Client: Which surface does my nanobody cover? The target is a bacterial transcriptional regulator of the HxlR family.

Target sequence: MIKENLKKFELIEDCPVRSVLDRVGDKWSILVITILGECGTLRFNELNAVIGTISQKMLTVTLKTLEADGLISRKIYPQVPPRVEYSLTPLGESLLPAMSLLVDWALKNMPAIQASRKEYSQRKVLV

Starting nanobody: QVQLQESGGGLVQSGGSLRLSCAASRNLKFAFSQGWYRQAPGNQRELVASILGFGLEVYVDSVKGRFTISRDIAENTVYLQMNSLNPEDTAVYYCKGREFSAEGSEKYWGKGTQVTVSS

The two are predicted to dock like this:
């Protein structure tokens, strides 16, 4: 009982922090969020074209995941044919500053990281 | 407060090239994006190209393959290289920056630079 409760408390699958970190660590989710933040409202084919390297299947999965997390909204306009648009929700917009902070850190520290990677690889190769 | 200053606009013949520059008065803190918008007479301002904070370049379809956006972080400057210009590219080009802070998001616009492409 106590062991199961600690495992359940330690089970992070449903942890809000872990699920947000999963989105930040997923390149397709980051790309969709940042593109919508810059461009505003886009249709599926416009998103696909802007990213360029994503399959339609992967974009569909990414959009469904982001919609389920409440980070984007999907709107259908009642016209013929129906128009489907995607945009950030207020929650999705609120994620952008946190992402910008991480990107800023990465840009400032990438030279040191690259130097460390090169040193590590050269040490292993020369042995 | 950030001041953005565009330069490099002018008159060019169809098929020609121009390079726009946008100098910022400081590095944008927590920059989300830096980029270019344009507005032709009677039209709304539209995105042309933007660089997102992690380096992804976004282009509107009508300029893909012809325009290249770039950024010099050390000089706080964003460039737009415009090749194979046509008269439909005639517009006032605005530099835009967007940064985030604890208080929210700030958008900065330049005053604009005219680009005129003669046929």
């Amino acid at each position: 009982m106590i062991k199961e409760n600690l495992k359940k408390f330690e089970l992070i699958e449903d942890c809000p922090v872990r699920s947000v970190l999963d989105r930040v660590g997923d390149k397709w989710s980051i790309l969709v969020i940042t593109i919508l933040g810059e461009c505003g409202t886009l249709r599926f084919n416009e998103l696909n074209a802007v990213i360029g390297t994503i399959s339609q299947k992967m974009l569909t999965v990414t959009l469904k995941t982001l919609e389920a997390d409440g980070l984007i909204s999907r709107k259908i306009y009642p016209q013929v044919p129906p128009r489907v648009e995607y945009s950030l929700t207020p929650l999705g917009e609120s994620l952008l500053p946190a992402m910008s902070l991480l990107v800023d850190w990465a840009l400032k520290n990438m030279p040191a990281i690259q130097a460390s990677r090169k040193e590590y690889s050269q040490r292993k190769v020369l042995v | 407060q950030v001041q953005l200053q565009e330069s490099g606009g002018g008159l060019v013949q169809s098929g020609g090239s121009l390079r726009l520059s946008c100098a910022a008065s400081r590095n944008l803190k927590f920059a989300f994006s830096q980029g270019w918008y344009r507005q032709a007479p009677g039209n709304q301002r539209e995105l042309v190209a933007s660089i997102l904070g992690f380096g992804l370049e976004v282009y509107v379809d009508s300029v893909k393959g012809r325009f290249t956006i770039s950024r010099d972080i050390a000089e706080n400057t964003v460039y737009l290289q415009m090749n194979s210009l046509n008269p439909e590219d005639t517009a006032v080009y605005y530099c835009k920056g967007r940064e985030f802070s604890a208080e929210g998001s700030e958008k900065y616009w330049g005053k604009g630079t005219q680009v005129t492409v003669s046929s």

Consultant: It covers a helical, largely hydrophobic surface, including the target's Ile30, Thr34, Ile35, Leu96 and Val103, with acidic Glu38 alongside. All three CDRs make contact, and nanobody numbering is sequential. Every structure and binding verdict here is computed, not measured.

Client: Should G53Q be considered a gain-of-binding variant?

Consultant: Yes, a large gain is predicted. In CDR2, Gly53 only grazes the target's Val103 and Leu107. Glutamine reaches the target's Ser100, hydrogen-bonds to its side chain and backbone, and rests against Val103. It probably fills unused space while satisfying its polar amide. This becomes the parent sequence.

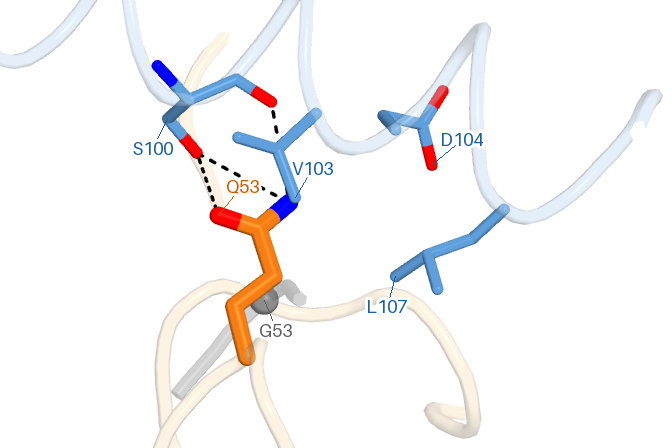
G53Q is shown near the target's Ser100, Val103, Asp104 and Leu107, with the old residue gray, the new orange and the target blue. Dashes in these pictures mark polar contacts in a single prediction; a bond that most other predictions lack is treated as absent in the text.

Client: What happens to binding in the S33A+F54W variant?

Consultant: It likely goes down. In CDR1, alanine still touches the target's Glu38 but lacks serine's hydrogen-bonding hydroxyl. In CDR2, tryptophan meets the same target residues as Phe54: Ile30, Leu31, Thr34 and Val103. The lost bond is a plausible cause, though the added bulk may also matter.

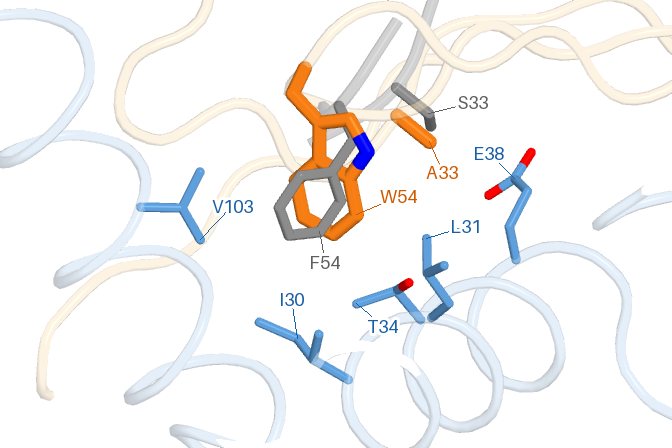
S33A+F54W is shown with the target's Ile30, Leu31, Thr34, Glu38 and Val103.

Client: Is S50Y+L52G worse at binding than the parent sequence?

Consultant: Yes, it is predicted to be far worse, and no reliable complex emerges. In the parent's CDR2, Ser50 hydrogen-bonds to the target's Glu38, while Leu52 lies against Thr34, Ile35 and Glu38. Tyrosine may crowd the first site, and glycine may leave the second hollow.

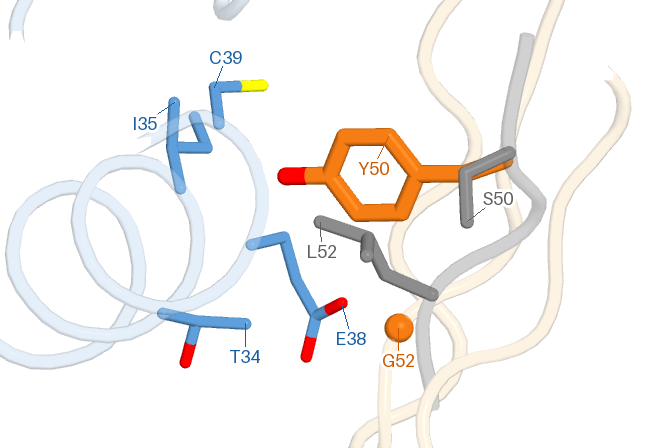
S50Y+L52G is shown with the target's Thr34, Ile35, Glu38 and Cys39.

Client: What happens if we go with S33K+S50K?

Consultant: Predicted binding gets much weaker. Both serines hydrogen-bond to the target's Glu38, and with lysines the binder's placement becomes uncertain. Opposite charges attract, but these long side chains may not fit where short hydroxyls do.

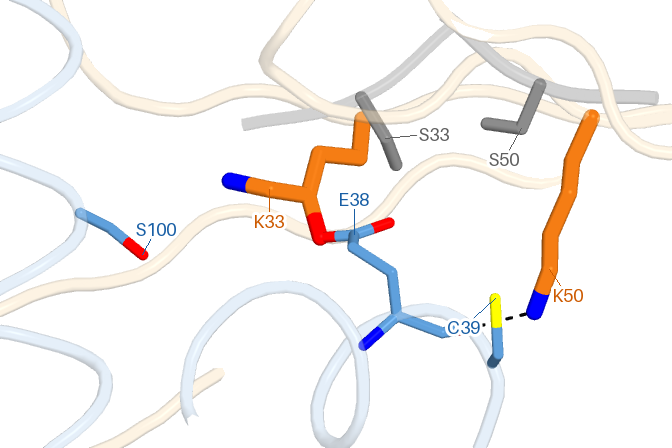
S33K+S50K is shown with the target's Glu38, Cys39 and Ser100.

Client: How would binding shift if the binder took on L52I+Q53L?

Consultant: It would likely weaken. Ile52 keeps leucine's contacts. Leu53 touches the target's Thr34, Met99, Ser100 and Val103, but cannot make glutamine's hydrogen bonds to Ser100. That suggests greasy contact is a poor substitute, although branching at position 52 could contribute.

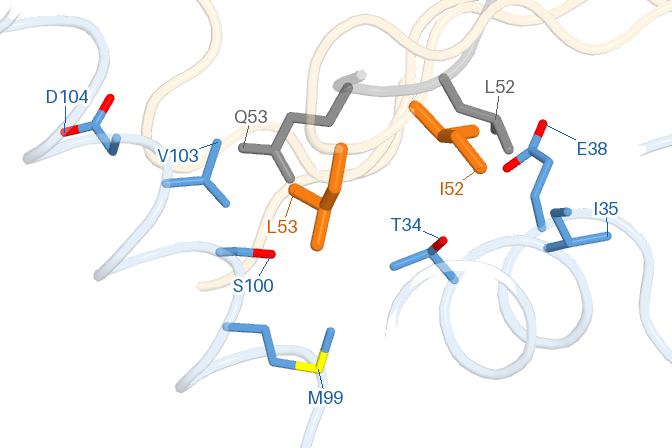
L52I+Q53L is shown with the target's Thr34, Ile35, Glu38, Ser100 and neighbors.

Client: Explain what F30I+S33P does to binding.

Consultant: It is expected to impair binding. In CDR1, Phe30 lies against the target's Leu107 and Lys108, whereas isoleucine meets Leu101 and Asp104. Pro33 loses the hydrogen bond to the target's Glu38, and the binder's Phe32 lets go of Thr34, Gly37 and Glu38. Proline may be distorting the loop.

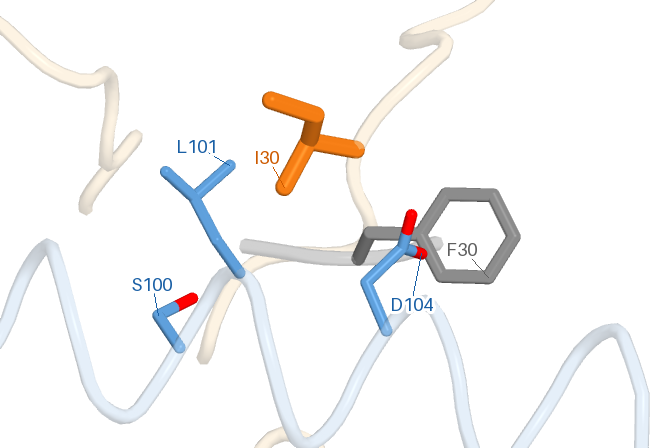
F30I is shown near the target's Ser100, Leu101 and Asp104, with the old binder laid onto the new pose.

Client: Does F32T+S33F count as a gain-of-binding variant?

Consultant: No, it loses binding in the prediction. Phe32 covers the target's Thr34, Gly37, Glu38 and Leu96, while threonine holds no lasting contact. Phe33 takes over part of that patch, and the binder's Lys96 gains a salt bridge to Glu38. However, Ser33's hydrogen bond goes, as do those from Gln53, so moving the ring along apparently costs more than it recovers.

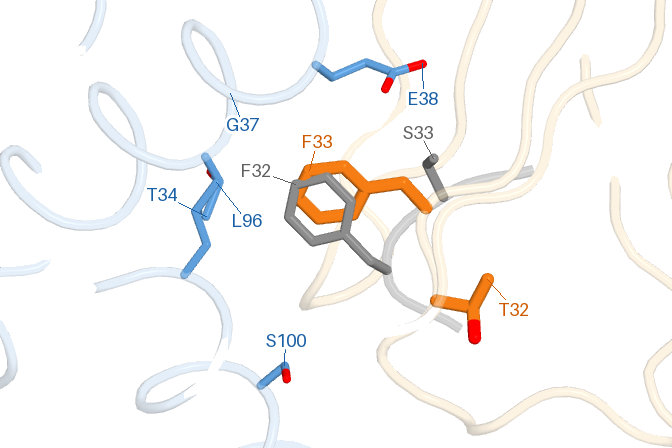
F32T+S33F is shown with the target's Thr34, Gly37, Glu38, Leu96 and Ser100.

Client: What happens to binding with L56T?

Consultant: It likely drops sharply. In CDR2, Leu56 nestles against the target's Ile35 and Val50, while threonine merely brushes Leu31. In this parent, the shorter, more polar side chain seems unable to maintain that hydrophobic contact.

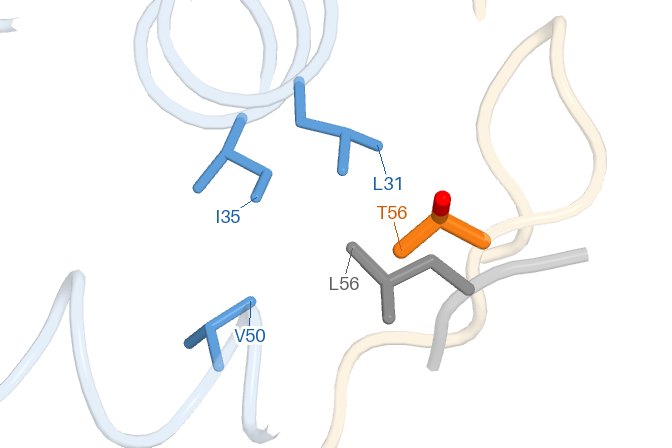
L56T is shown with the target's Leu31, Ile35 and Val50.

Client: Is L56I+F100Y a worse binder than the parent sequence?

Consultant: Yes, far worse by prediction, with no dependable binding arrangement. Isoleucine alters the shape facing the target's Ile35 and Val50. Tyrosine adds a hydroxyl to CDR3's Phe100, which normally rests on the target's Leu96, Pro97 and Ser100. Either could disturb the fit.

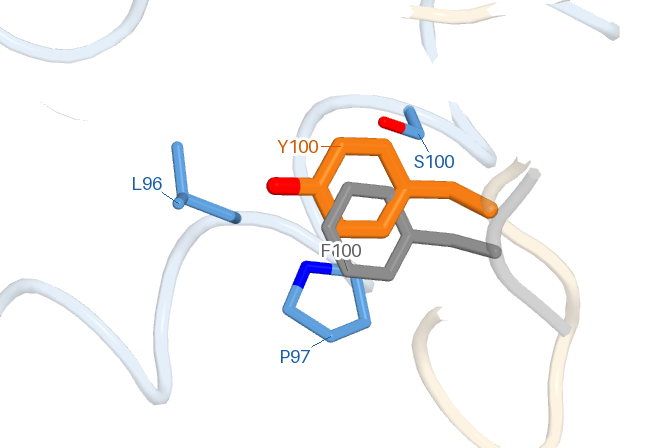
F100Y is shown with the target's Leu96, Pro97 and Ser100.

Client: And if we go with Q53T+A102F?

Consultant: Binding is expected to get much weaker, and the complex cannot be placed with confidence. Threonine may be too short to reproduce Gln53's bonds to the target's Ser100. Phenylalanine adds bulk in CDR3, where Ala102 only skims the target's Leu101. Their effects cannot be separated.

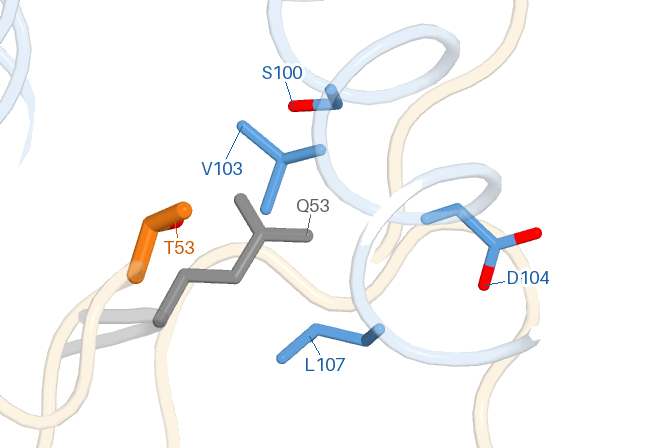
Q53T is shown with the target's Ser100, Val103, Asp104 and Leu107.

Client: How would binding shift with F30L+L52F?

Consultant: It would probably weaken greatly. Leu30 trades the target's Leu107 and Lys108 for Leu101 and Asp104. Phe52 keeps leucine's partners, but the binder's neighboring Phe54 loses the target's Ile30, and Gln53 sits less snugly on Ser100. A rigid ring at 52 may displace its neighbors.

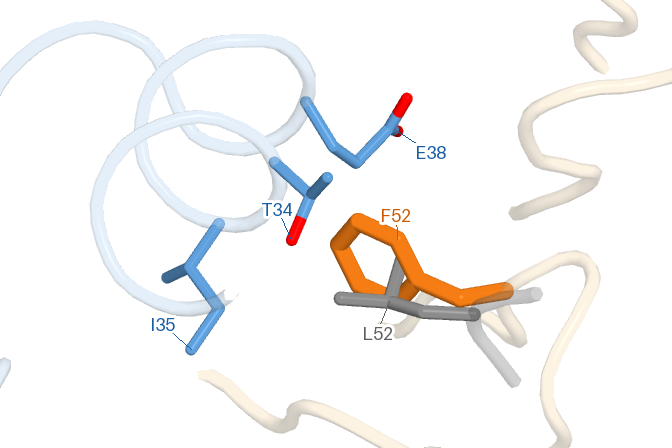
L52F is shown with the target's Thr34, Ile35 and Glu38.

Client: Explain the effect of F32W+F54L.

Consultant: It is predicted to impair binding severely. Trp32 keeps the target's Thr34 and Leu96 and adds Ser100, but leaves Gly37 and Glu38. Leu54 retains only Val103, giving up Ile30, Leu31 and Thr34. Leucine may lack the reach to span that patch.

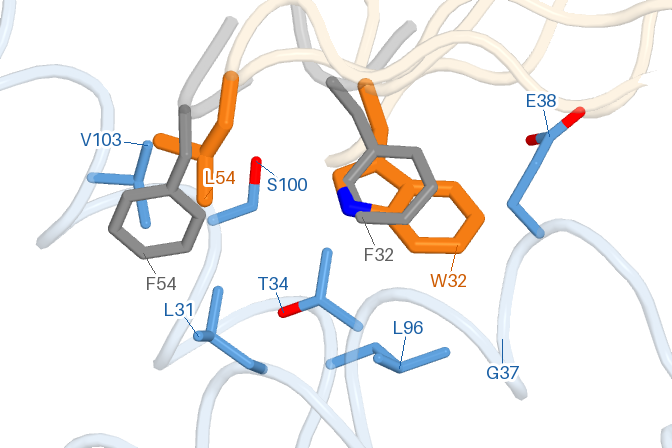
F32W+F54L is shown with the target's Leu31, Thr34, Glu38, Leu96, Val103 and neighbors.

Client: Should I regard F32I+F54D as a gain-of-binding variant?

Consultant: No, a large loss is predicted, with no trustworthy pose. Position 32 loses the ring that covers the target's Thr34 and Leu96. Aspartate brings a charge toward the target's Ile30, Leu31 and Val103, where shedding water would probably be costly.

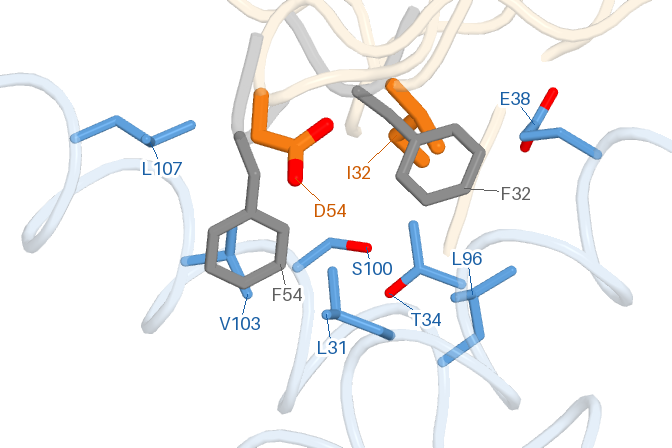
F32I+F54D is shown with the target's Leu31, Thr34, Leu96, Val103 and neighbors.

Client: What happens to binding in the F54M+V58P variant?

Consultant: It likely goes up. Long, flexible Met54 keeps all of phenylalanine's partners, and CDR2's Pro58 touches the target's Cys39 and Val50, as valine does. The binder's Leu56 adds contact with the target's Leu31, and framework Asp61 forms a salt bridge with the target's Arg43. CDR2 may be settling better, though neither change can be credited alone. Both enter the parent sequence.

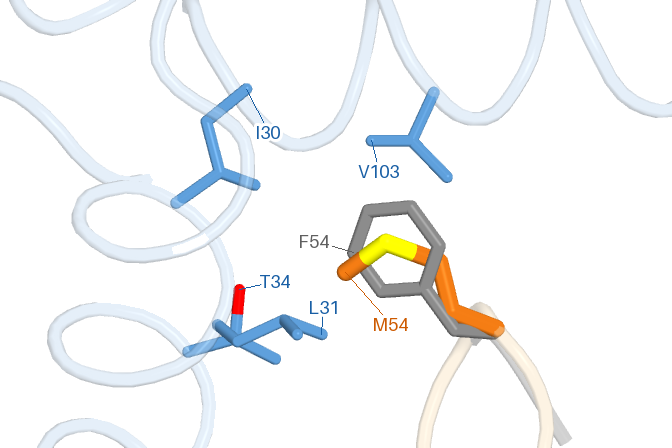
F54M is shown with the target's Ile30, Leu31, Thr34 and Val103.

Client: Is L52M+L56T worse at binding than this parent sequence?

Consultant: No, it is predicted to be better, and both changes are kept. Met52 preserves leucine's contacts. Thr56 gives up the target's Leu31 but holds Ile35 and Val50, which it fails to do in the earlier candidate. The binder's Phe32 gains the target's Ser100 and Gln53 gains Leu107, while some contacts with Thr34 and Glu38 disappear. These trades do not clearly explain the improvement, but threonine's effect seems to depend on its neighbors, now Met52, Met54 and Pro58.

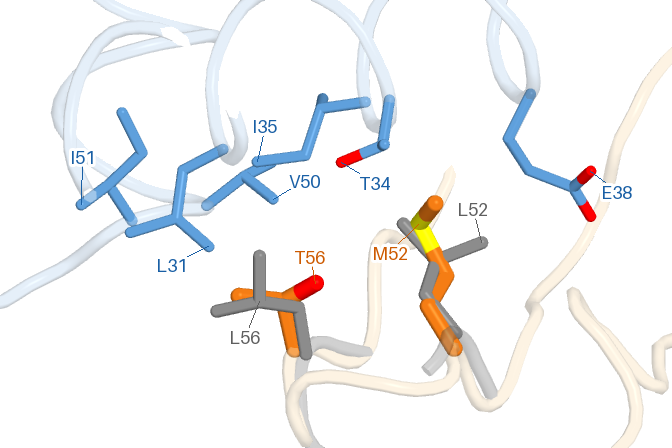
L52M+L56T is shown with the target's Leu31, Thr34, Ile35, Glu38, Val50 and Ile51.

Client: What happens if we go with F32Y+Q53W?

Consultant: Predicted binding gets much weaker. Both new residues hydrogen-bond to the target's Thr34, and the binder's Lys96 and Arg98 form salt bridges with Glu38. Yet Gln53's bonds to the target's Ser100 vanish, and the binder's Met54 loses Ile30 and Val103. Tryptophan may be taking methionine's space, since it now touches both.

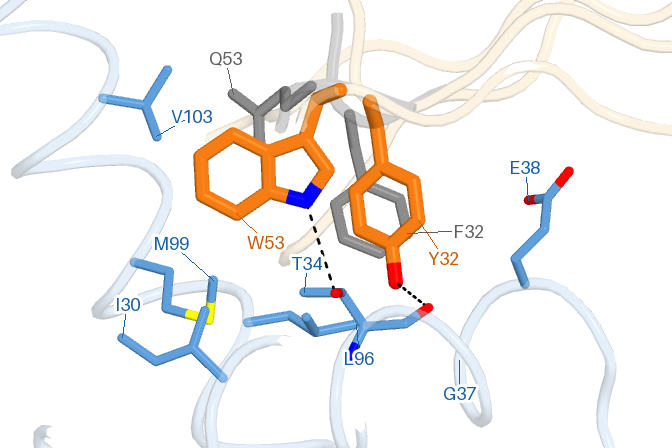
F32Y+Q53W is shown with the target's Ile30, Thr34, Glu38, Met99, Val103 and neighbors.

Client: Which design comes out best overall?

Consultant: The one carrying L52M+G53Q+F54M+L56T+V58P. It is predicted to bind far better than the start, with a confidently modelled interface.

Final nanobody: QVQLQESGGGLVQSGGSLRLSCAASRNLKFAFSQGWYRQAPGNQRELVASIMQMGTEPYVDSVKGRFTISRDIAENTVYLQMNSLNPEDTAVYYCKGREFSAEGSEKYWGKGTQVTVSS

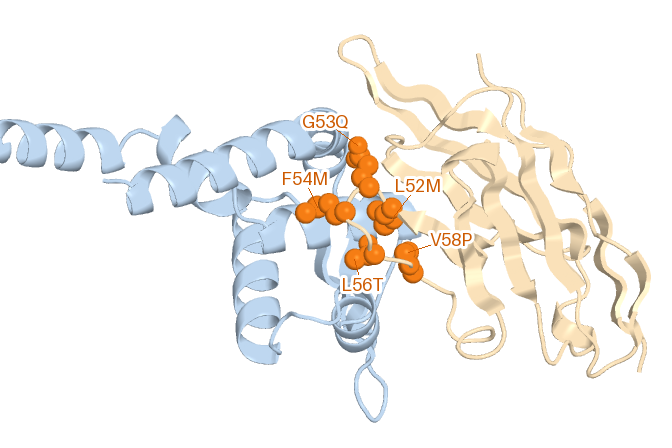
The final complex is shown with the target pale blue, the binder pale orange and side chains that differ from the start as orange spheres.

Client: So what does this target want from a binder?

Consultant: The predictions favor a closely fitted CDR2 with specific hydrogen bonds. On the binder, that means glutamine at 53 for the target's Ser100, and small serines at 33 and 50 for its Glu38. They favor flexible hydrophobic methionines at 52 and 54 over the target's Ile30, Leu31, Ile35 and Val103, together with compact Thr56 and Pro58 against its Val50. Phenylalanines at binder positions 30, 32 and 100 cover the stretch from the target's Leu96 to Lys108.

They disfavor candidates that replace those serines or the glutamine, put larger rings in CDR2, bring charge to 54, or shorten 56 without the accompanying CDR2 changes. Most of this evidence comes from paired changes, so the preferences at individual positions remain inferences.